# Minibinder designs against ElaA

The target is protein ElaA from Pararobbsia alpina.

Target sequence: MNWTCKTFNELSSTELYQILRARSAVFVVEQSCVRLDIDGKDERAVHLFAHEDGPMPIAAYARLSIGEDDEPEVWVDRLFTNAQRRGDGTAETLLEHVQHEVARRWPEHRVRLSAPTFLKAFYEQFRFKKIDGPYLDHGIPHIGMSWRAPVNVEVAVPTRAGRVLRRAPSSMGML

Starting binder sequence: MRKLEELLDMIFDSKNPKEVIRSLSKEERKMVKESMENNWISYTPSYAKELIEELIEFLKELEKQ

The predicted pose of the binder on its target:
Amino acid sequence: MNWTCKTFNELSSTELYQILRARSAVFVVEQSCVRLDIDGKDERAVHLFAHEDGPMPIAAYARLSIGEDDEPEVWVDRLFTNAQRRGDGTAETLLEHVQHEVARRWPEHRVRLSAPTFLKAFYEQFRFKKIDGPYLDHGIPHIGMSWRAPVNVEVAVPTRAGRVLRRAPSSMGML
Amino acid sequence: MRKLEELLDMIFDSKNPKEVIRSLSKEERKMVKESMENNWISYTPSYAKELIEELIEFLKELEKQ
């Protein structure tokens, strides 16, 4: 499984097609939700995804967008894993890569997401905190959550295989 | 009757979700159970799936009473 993080303009047409096909399959078809999934934000977003061989080549994905207001923040949305990767640790690995990429690209920005309320404990394991809610998003209960990269964390440069963050004074470098 | 999003916030904010569920009305429990059954499996981590399945089973047991 190969992890990749690219701006919209860095994506090949094949990569963009595969991402949007997978998002439609998850957020429209699987969720049975009538929505405009291609919502006009993709051109200004950073796209984090994992490739694997086979008919469904996007194993995991997240979209990273700079917020539009005065506060320095990054929004993370469109998080999914392939159906065959649910429960195997891929969601956890995806969130590790999200935190690494945001800390590398925007170290002073607050990271925001809208989490299904059912996943509160998952995001708390990654040191996100509830900051808003509750509310409904497409009929699903949600809360707003946020995280900031810790100061003094040494961040290693990403590679094709992804990268384990190393911290000189502690065991886990992202937190 | 309280709103769904408030009920789920109470449940998942608690150190003891089953005690919160016990405190809900029959109608509130039905609404919570339906919410948990309908949307969760498609993109949840494995531990969240186990927790949700455990809470759904608990809700089913309370229905038998």
């Amino acid at each position: 499984m190969n992890w990749t993080c690219k701006t919209f303009n860095e994506l090949s047409s094949t990569e963009l097609y595969q991402i949007l096909r997978a998002r439609s399959a998850v957020f429209v078809v699987e969720q049975s939700c009538v929505r405009l999934d291609i919502d006009g934000k993709d051109e200004r977003a950073v796209h984090l995804f994992a490739h694997e061989d086979g008919p469904m080549p996007i194993a995991a994905y997240a979209r990273l967008s700079i917020g539009e207001d005065d506060e320095p923040e990054v929004w993370v949305d469109r998080l999914f894993t392939n159906a065959q990767r649910r429960g195997d640790g891929t969601a956890e690995t995806l969130l590790e890569h999200v935190q690494h990429e945001v800390a590398r690209r925007w170290p002073e920005h607050r990271v925001r997401l809208s989490a299904p309320t059912f996943l509160k404990a998952f995001y708390e394991q990654f040191r996100f905190k509830k900051i808003d809610g509750p509310y409904l998003d497409h009929g699903i209960p949600h809360i707003g959550m946020s995280w900031r990269a810790p100061v003094n964390v040494e961040v290693a440069v990403p590679t094709r295989a992804g990268r384990v963050l190393r911290r000189a004074p502690s065991s886990m470098g992202m937190l | 009757m309280r709103k769904l999003e408030e009920l789920l916030d109470m449940i998942f904010d608690s150190k003891n979700p089953k005690e919160v569920i016990r405190s809900l009305s029959k109608e509130e429990r039905k609404m919570v159970k339906e919410s948990m059954e309908n949307n969760w499996i498609s993109y949840t981590p494995s531990y969240a799936k186990e927790l949700i399945e455990e809470l759904i089973e608990f809700l089913k047991e309370l229905e038998k009473q």

All structures and binding effects here are computed predictions, not measurements, and may be mistaken.

## W to H at position 40

If W to H at position 40 is applied to the starting binder, predicted binding goes up. The tryptophan, in a binder loop, has no stable contact with the target. Histidine rests against target Q31 and hydrogen-bonds to it through its backbone, perhaps because the smaller ring lets the loop settle closer. This design becomes the current lead.

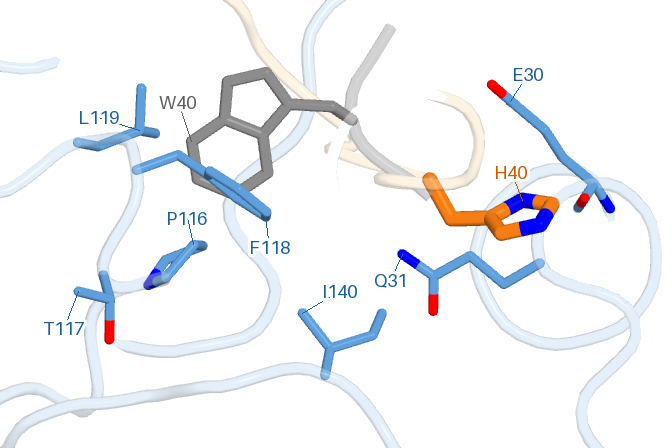
W to H at position 40 near target E30, Q31, F118 and L119, with the old side chain gray, the new one orange and target residues blue. Dashes in these pictures mark polar contacts in a single prediction; the text counts only contacts that most of the models share.

## S to N at position 35

The predicted outcome of S to N at position 35 is a large loss of binding. This helix 3 serine only grazes target F118 and P141. Asparagine hydrogen-bonds to the backbone of target G139, but the binder repositions, separating its L4 from target P141 and its L8 from target T117 and F118. The new bond seems a poor trade for that packing, and serine stays.

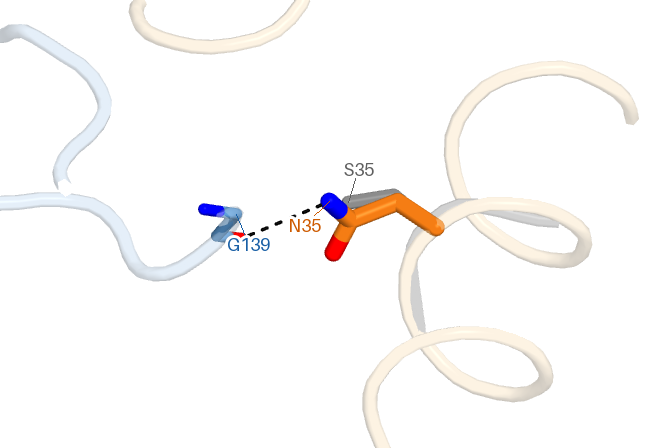
S to N at position 35 beside target G139, with the old binder superposed on the new pose.

## E to L at position 5

For E to L at position 5, the computed result against the current lead is a steep loss. The glutamate, in helix 1, lies along target P134, Y135 and L136. Leucine keeps these and adds P141, but the binder moves, and its L4 and L8 lose the same contacts as in the previous design. A seemingly good hydrophobic match apparently unseats its neighbors, so it is dropped.

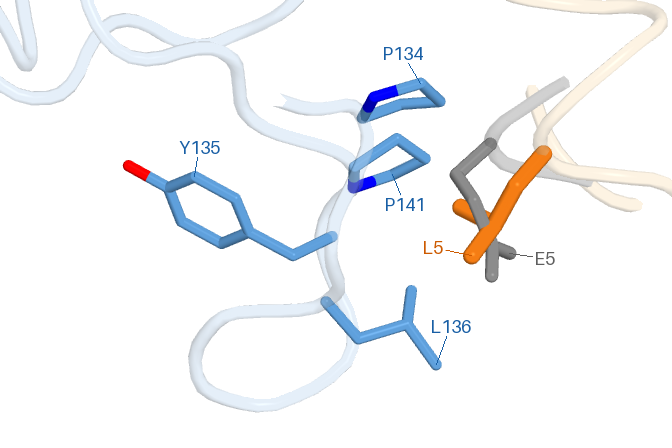
E to L at position 5 with target P134, Y135, L136 and P141.

## E to K at position 6

Given E to K at position 6, modelled binding drops sharply. Either side chain on helix 1 merely brushes target P134. Elsewhere, binder E5 trades target Y135 for P141, binder H40 loses its bond to target Q31, and binder Y43 leaves target Y123. The charge reversal may act indirectly, since the local contact explains little. Glutamate is retained.

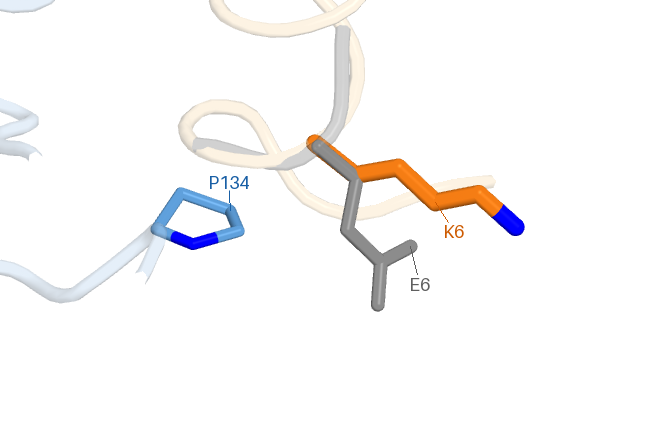
E to K at position 6 near target P134.

## S to V at position 42

Next is S to V at position 42, predicted to bind far more loosely than the current lead. This loop serine touches target F80, hydrogen-bonds to the backbone of target L79, and uses its own backbone to bond with target T81 and R86. Valine keeps the T81 and R86 bonds and adds packing with target V26, F27, Q31 and R86. However, the L79 bond goes, and binder M36 leaves target F118. The branched side chain may fit awkwardly, and it is not kept.

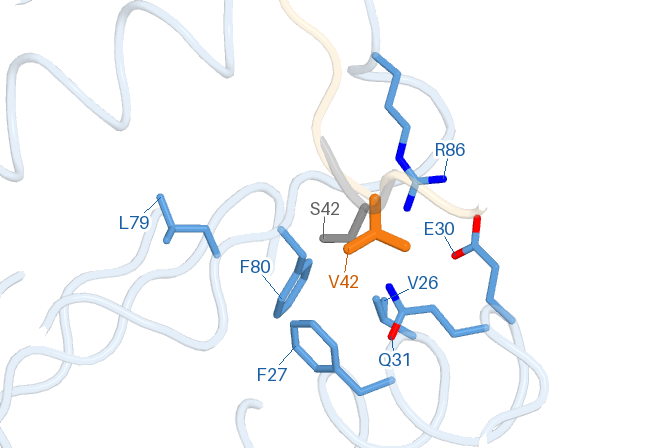
S to V at position 42 among target V26, F27, Q31, L79, F80 and R86.

## P to I at position 45

The variant with P to I at position 45 performs much worse than the current lead in the prediction. The loop proline sits against target L119 and F122, and isoleucine also reaches A91. The binder reorients, gaining loop contacts with target I140, R86 and F80, while its L8 leaves target T117 and F118 and its M36 leaves F118. Proline stays, its compact ring probably holding the loop in a better shape.

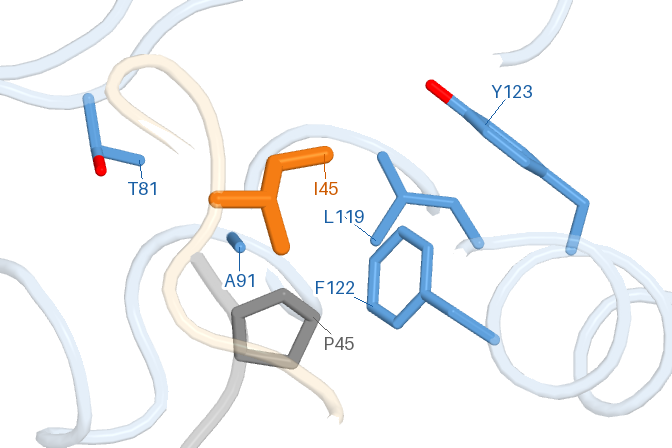
P to I at position 45 near target A91, L119 and F122, with the old binder overlaid on the new pose.

## F to L at position 12

If the binder takes F to L at position 12, expected binding goes down. Both residues reach from helix 1 to target T117 and F118. With leucine, binder I41 loses target F118 and L119 and binder H40 loses its Q31 bond, although binder E5 and N39 gain target P141 and I140, respectively. The broad aromatic ring may help organize the packing around F118, and it is kept.

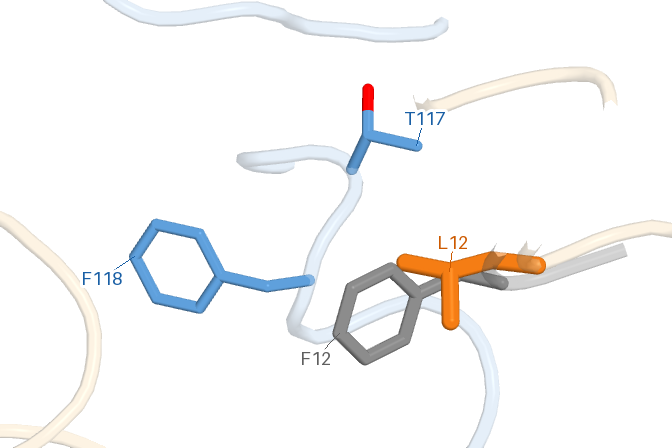
F to L at position 12 against target T117 and F118.

## D to N at position 9

Replacing D with N at position 9 brings a large predicted loss of binding. The helix 1 aspartate forms a salt bridge with target K130 and touches P134. Asparagine still touches P134 and hydrogen-bonds to K130, and binder S42 gains target F27. Because the two side chains are so alike in shape, the missing charge is the likely cause. Aspartate remains.

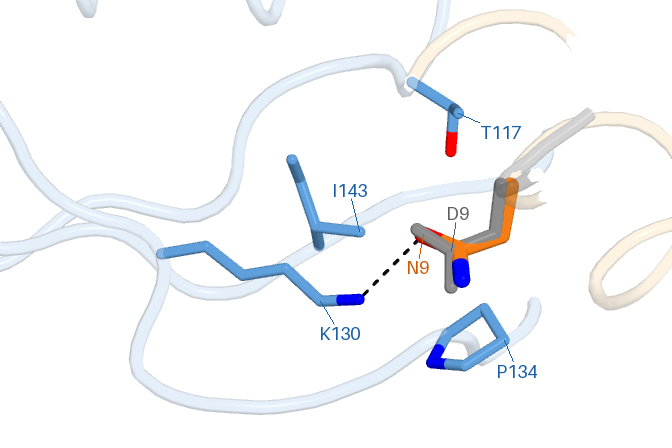
D to N at position 9 with target T117, K130, P134 and I143.

## S to D at position 42

Relative to the current lead, the predicted result of S to D at position 42 is a heavy loss. The complex cannot be modelled reliably, so there are no new contacts to compare with serine's bonds to target L79, T81 and R86. A carboxylate may be hard to bury near target F80 and the acidic E30. The lead is unchanged.

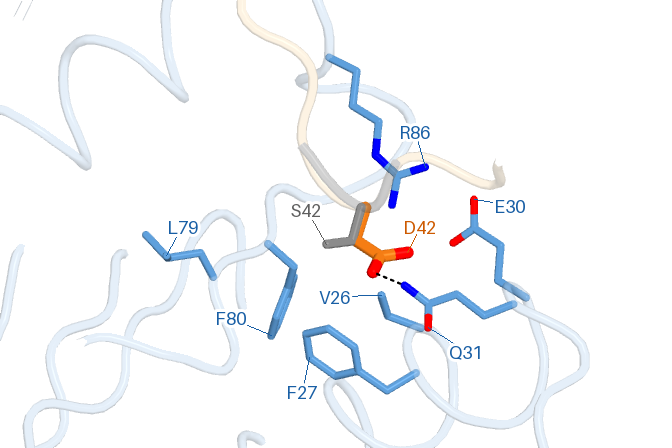
S to D at position 42 with target V26, F27, E30, L79, F80 and R86.

## Y to V at position 47

With Y to V at position 47, predicted binding stays about level. The helix 4 tyrosine lies against target A121 and F122 and hydrogen-bonds to the F122 backbone. Valine keeps only the F122 packing, while binder N39 picks up target I140. The tyrosine's extra contacts seem dispensable, but with nothing gained it stays.

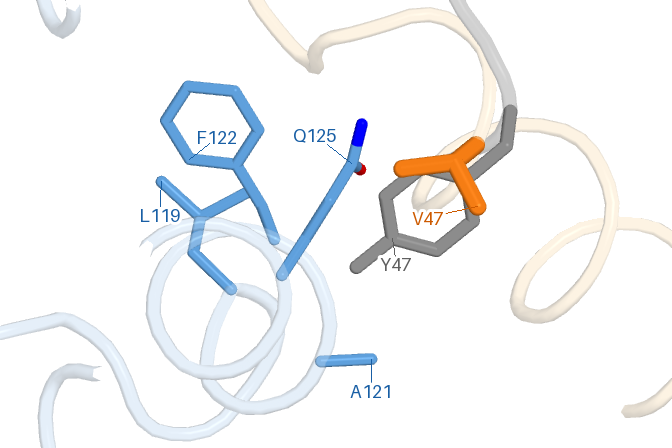
Y to V at position 47 near target L119, A121, F122 and Q125.

## P to L at position 45

Then comes P to L at position 45, probably a much looser binder than the current lead. Leucine adds target F80 and A91 to proline's L119 and F122, and the binder's Y43 and T44 gain bonds to target R86 and T81, respectively. As with isoleucine, though, the binder is displaced, and its L8 and M36 lose the same contacts. Both larger residues seem to favor the loop at the helices' expense, so proline is retained.

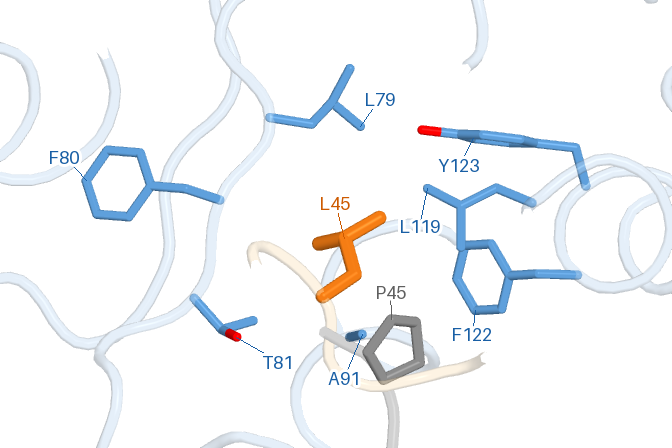
P to L at position 45 among target F80, A91, L119 and F122, with the old binder superposed on the new pose.

## T to E at position 44

In the model, the variant with T to E at position 44 fares far worse than the current lead. The loop threonine makes a backbone-to-backbone hydrogen bond with target G87. Glutamate gives this up and lies against target R86 without a salt bridge. Binder L8, M36 and H40 also lose their links to target T117, F118 and Q31, respectively. The G87 bond may keep the loop in register, and threonine stays.

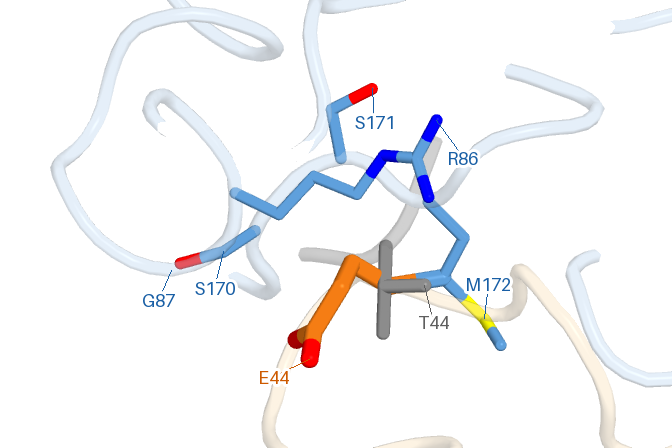
T to E at position 44 near target R86, G87, S170, S171 and M172.

## I to N at position 41

If I is replaced by N at position 41, predicted binding falls a long way. The loop isoleucine nestles against target P116, F118 and L119, whereas asparagine only skims E30 and R86. Binder E5 also loses target Y135, and binder L8 loses target T117 and F118. A polar amide presumably cannot serve as an anchor in this hydrophobic patch, so isoleucine is kept.

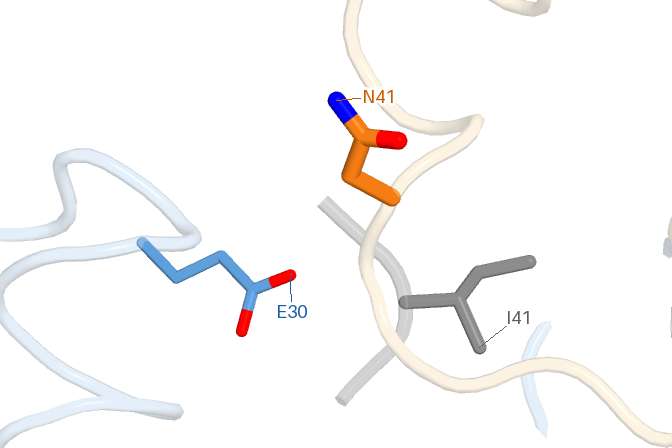
I to N at position 41 near target E30, with the old binder overlaid on the new pose.

## S to P at position 42

The computed outcome of S to P at position 42 is a gain in binding. Proline gives up serine's bond to target L79, keeps the backbone bonds to T81 and R86, and sits against V26, F27 and F80. Valine makes similar contacts, so hydrophobicity alone is no explanation. Proline's ring may fix the backbone in a suitable shape, without valine's branching or aspartate's charge. This design is now the current lead.

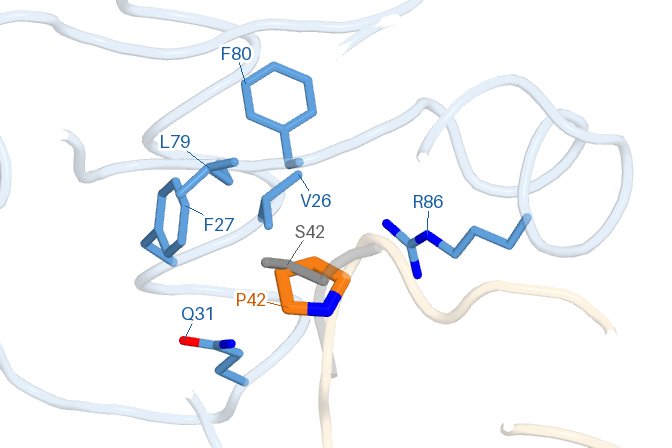
S to P at position 42 among target V26, F27, Q31, L79, F80 and R86.

## N to A at position 39

For N to A at position 39, the prediction relative to the current lead is a loss. Both residues touch target F118 from the loop, and the alanine design even adds a bond from the binder's S46 backbone to target E92. The contacts do not account for the decline, and asparagine stays.

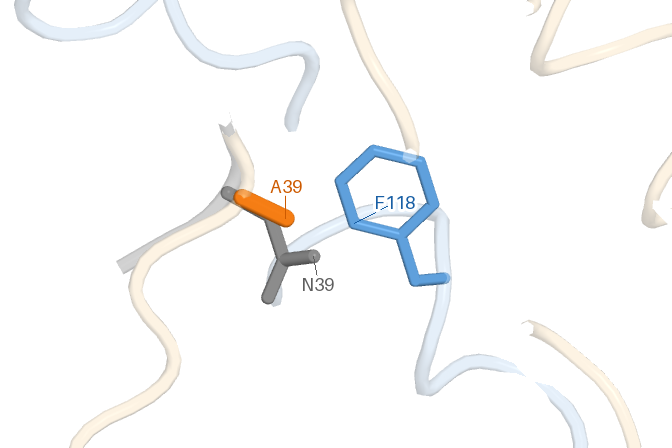
N to A at position 39 beside target F118.

## E to L at position 5, with P42 present

Given E to L at position 5 in the current lead, predicted binding drops steeply. Leucine again adds target P141 to P134, Y135 and L136, while binder L4 loses P141 and binder L8 loses T117 and F118. New contacts from binder I41, Y43 and P45 to target I140, F122 and A91, respectively, apparently cannot compensate. Glutamate is retained.

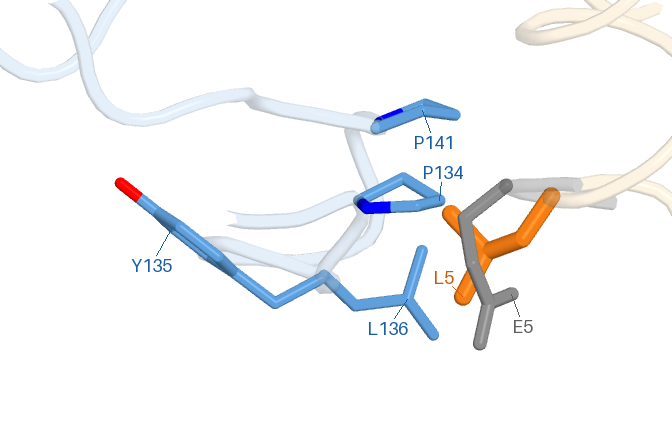
E to L at position 5 in the P42 binder, with target P134, Y135, L136 and P141.

## E to Q at position 5

Next, E to Q at position 5 is predicted to bind more loosely than the current lead. Like leucine, glutamine adds target P141 to glutamate's contacts, but binder L4 and L8 hold their places, and the binder's S46 backbone bonds to target E92. Both neutral replacements do worse, suggesting that the charge helps, although no salt bridge appears to explain it. E5 stays.

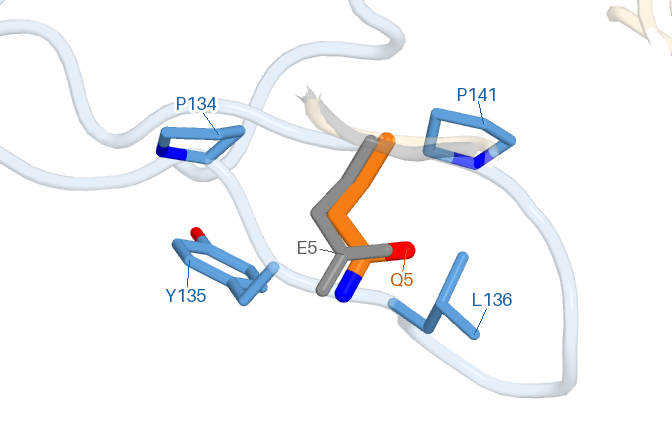
E to Q at position 5 alongside target P134, Y135, L136 and P141.

## L to V at position 8

The variant with L to V at position 8 outperforms the current lead in the prediction. From helix 1, valine meets the same target residues as leucine, T117, F118 and P141, while binder P42 loses target F27. The shorter side chain may fit more comfortably, though the contacts alone do not explain the gain. The replacement is carried forward.

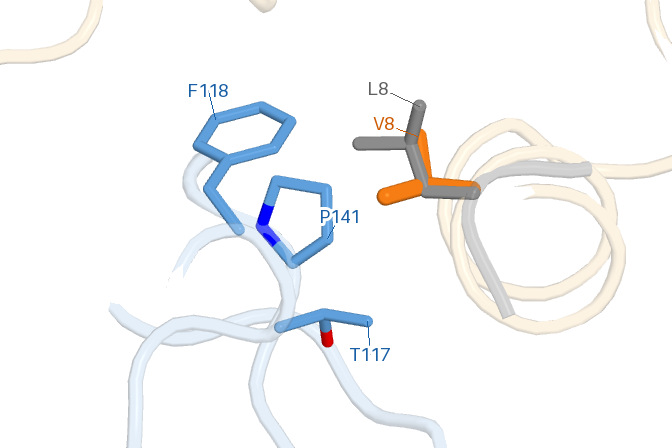
L to V at position 8 against target T117, F118 and P141.

## The final design

The best design combines W to H at position 40, S to P at position 42 and L to V at position 8. It is predicted to bind far better than the starting binder, and its interface is modelled with confidence.

Final binder sequence: MRKLEELVDMIFDSKNPKEVIRSLSKEERKMVKESMENNHIPYTPSYAKELIEELIEFLKELEKQ

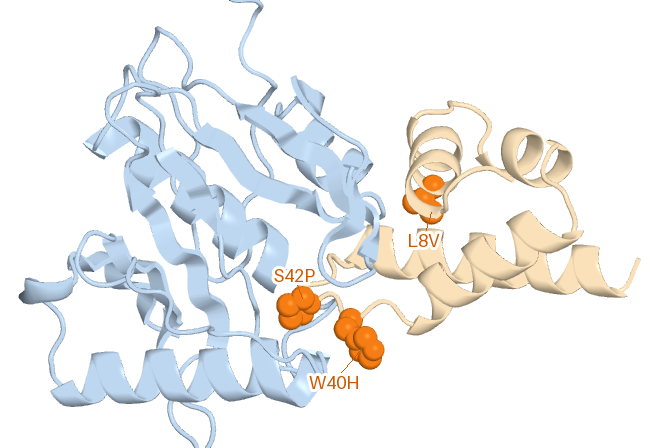
The whole final complex, with the target pale blue, the binder pale orange and the side chains that differ from the start as orange spheres.

## What ElaA wants from a binder

The predictions favor close hydrophobic packing around target F118, with a compact valine at binder position 8, an aromatic ring at 12 and isoleucine at 41, supported by M36 and N39. They also favor acidic residues at binder positions 5, 6 and 9, the last pairing with target K130. Binder D13 pairs with target K120, but its contribution is untested.

In the binder loop, the preference is for histidine at 40, prolines at 42 and 45, and threonine at 44, with backbone bonds to target Q31, T81, R86 and G87. Binder Y43 lies among target L79, F80, A91, L119 and Y123, though it too is untested. Position 47 accepts either tyrosine or valine.

The predictions argue against neutralizing or reversing the tested helix 1 charges, putting a polar residue at 41 or valine or aspartate at 42, and enlarging 35 or 45. Above all, they disfavor new local contacts that come at the cost of the binder's hold on target T117 and F118.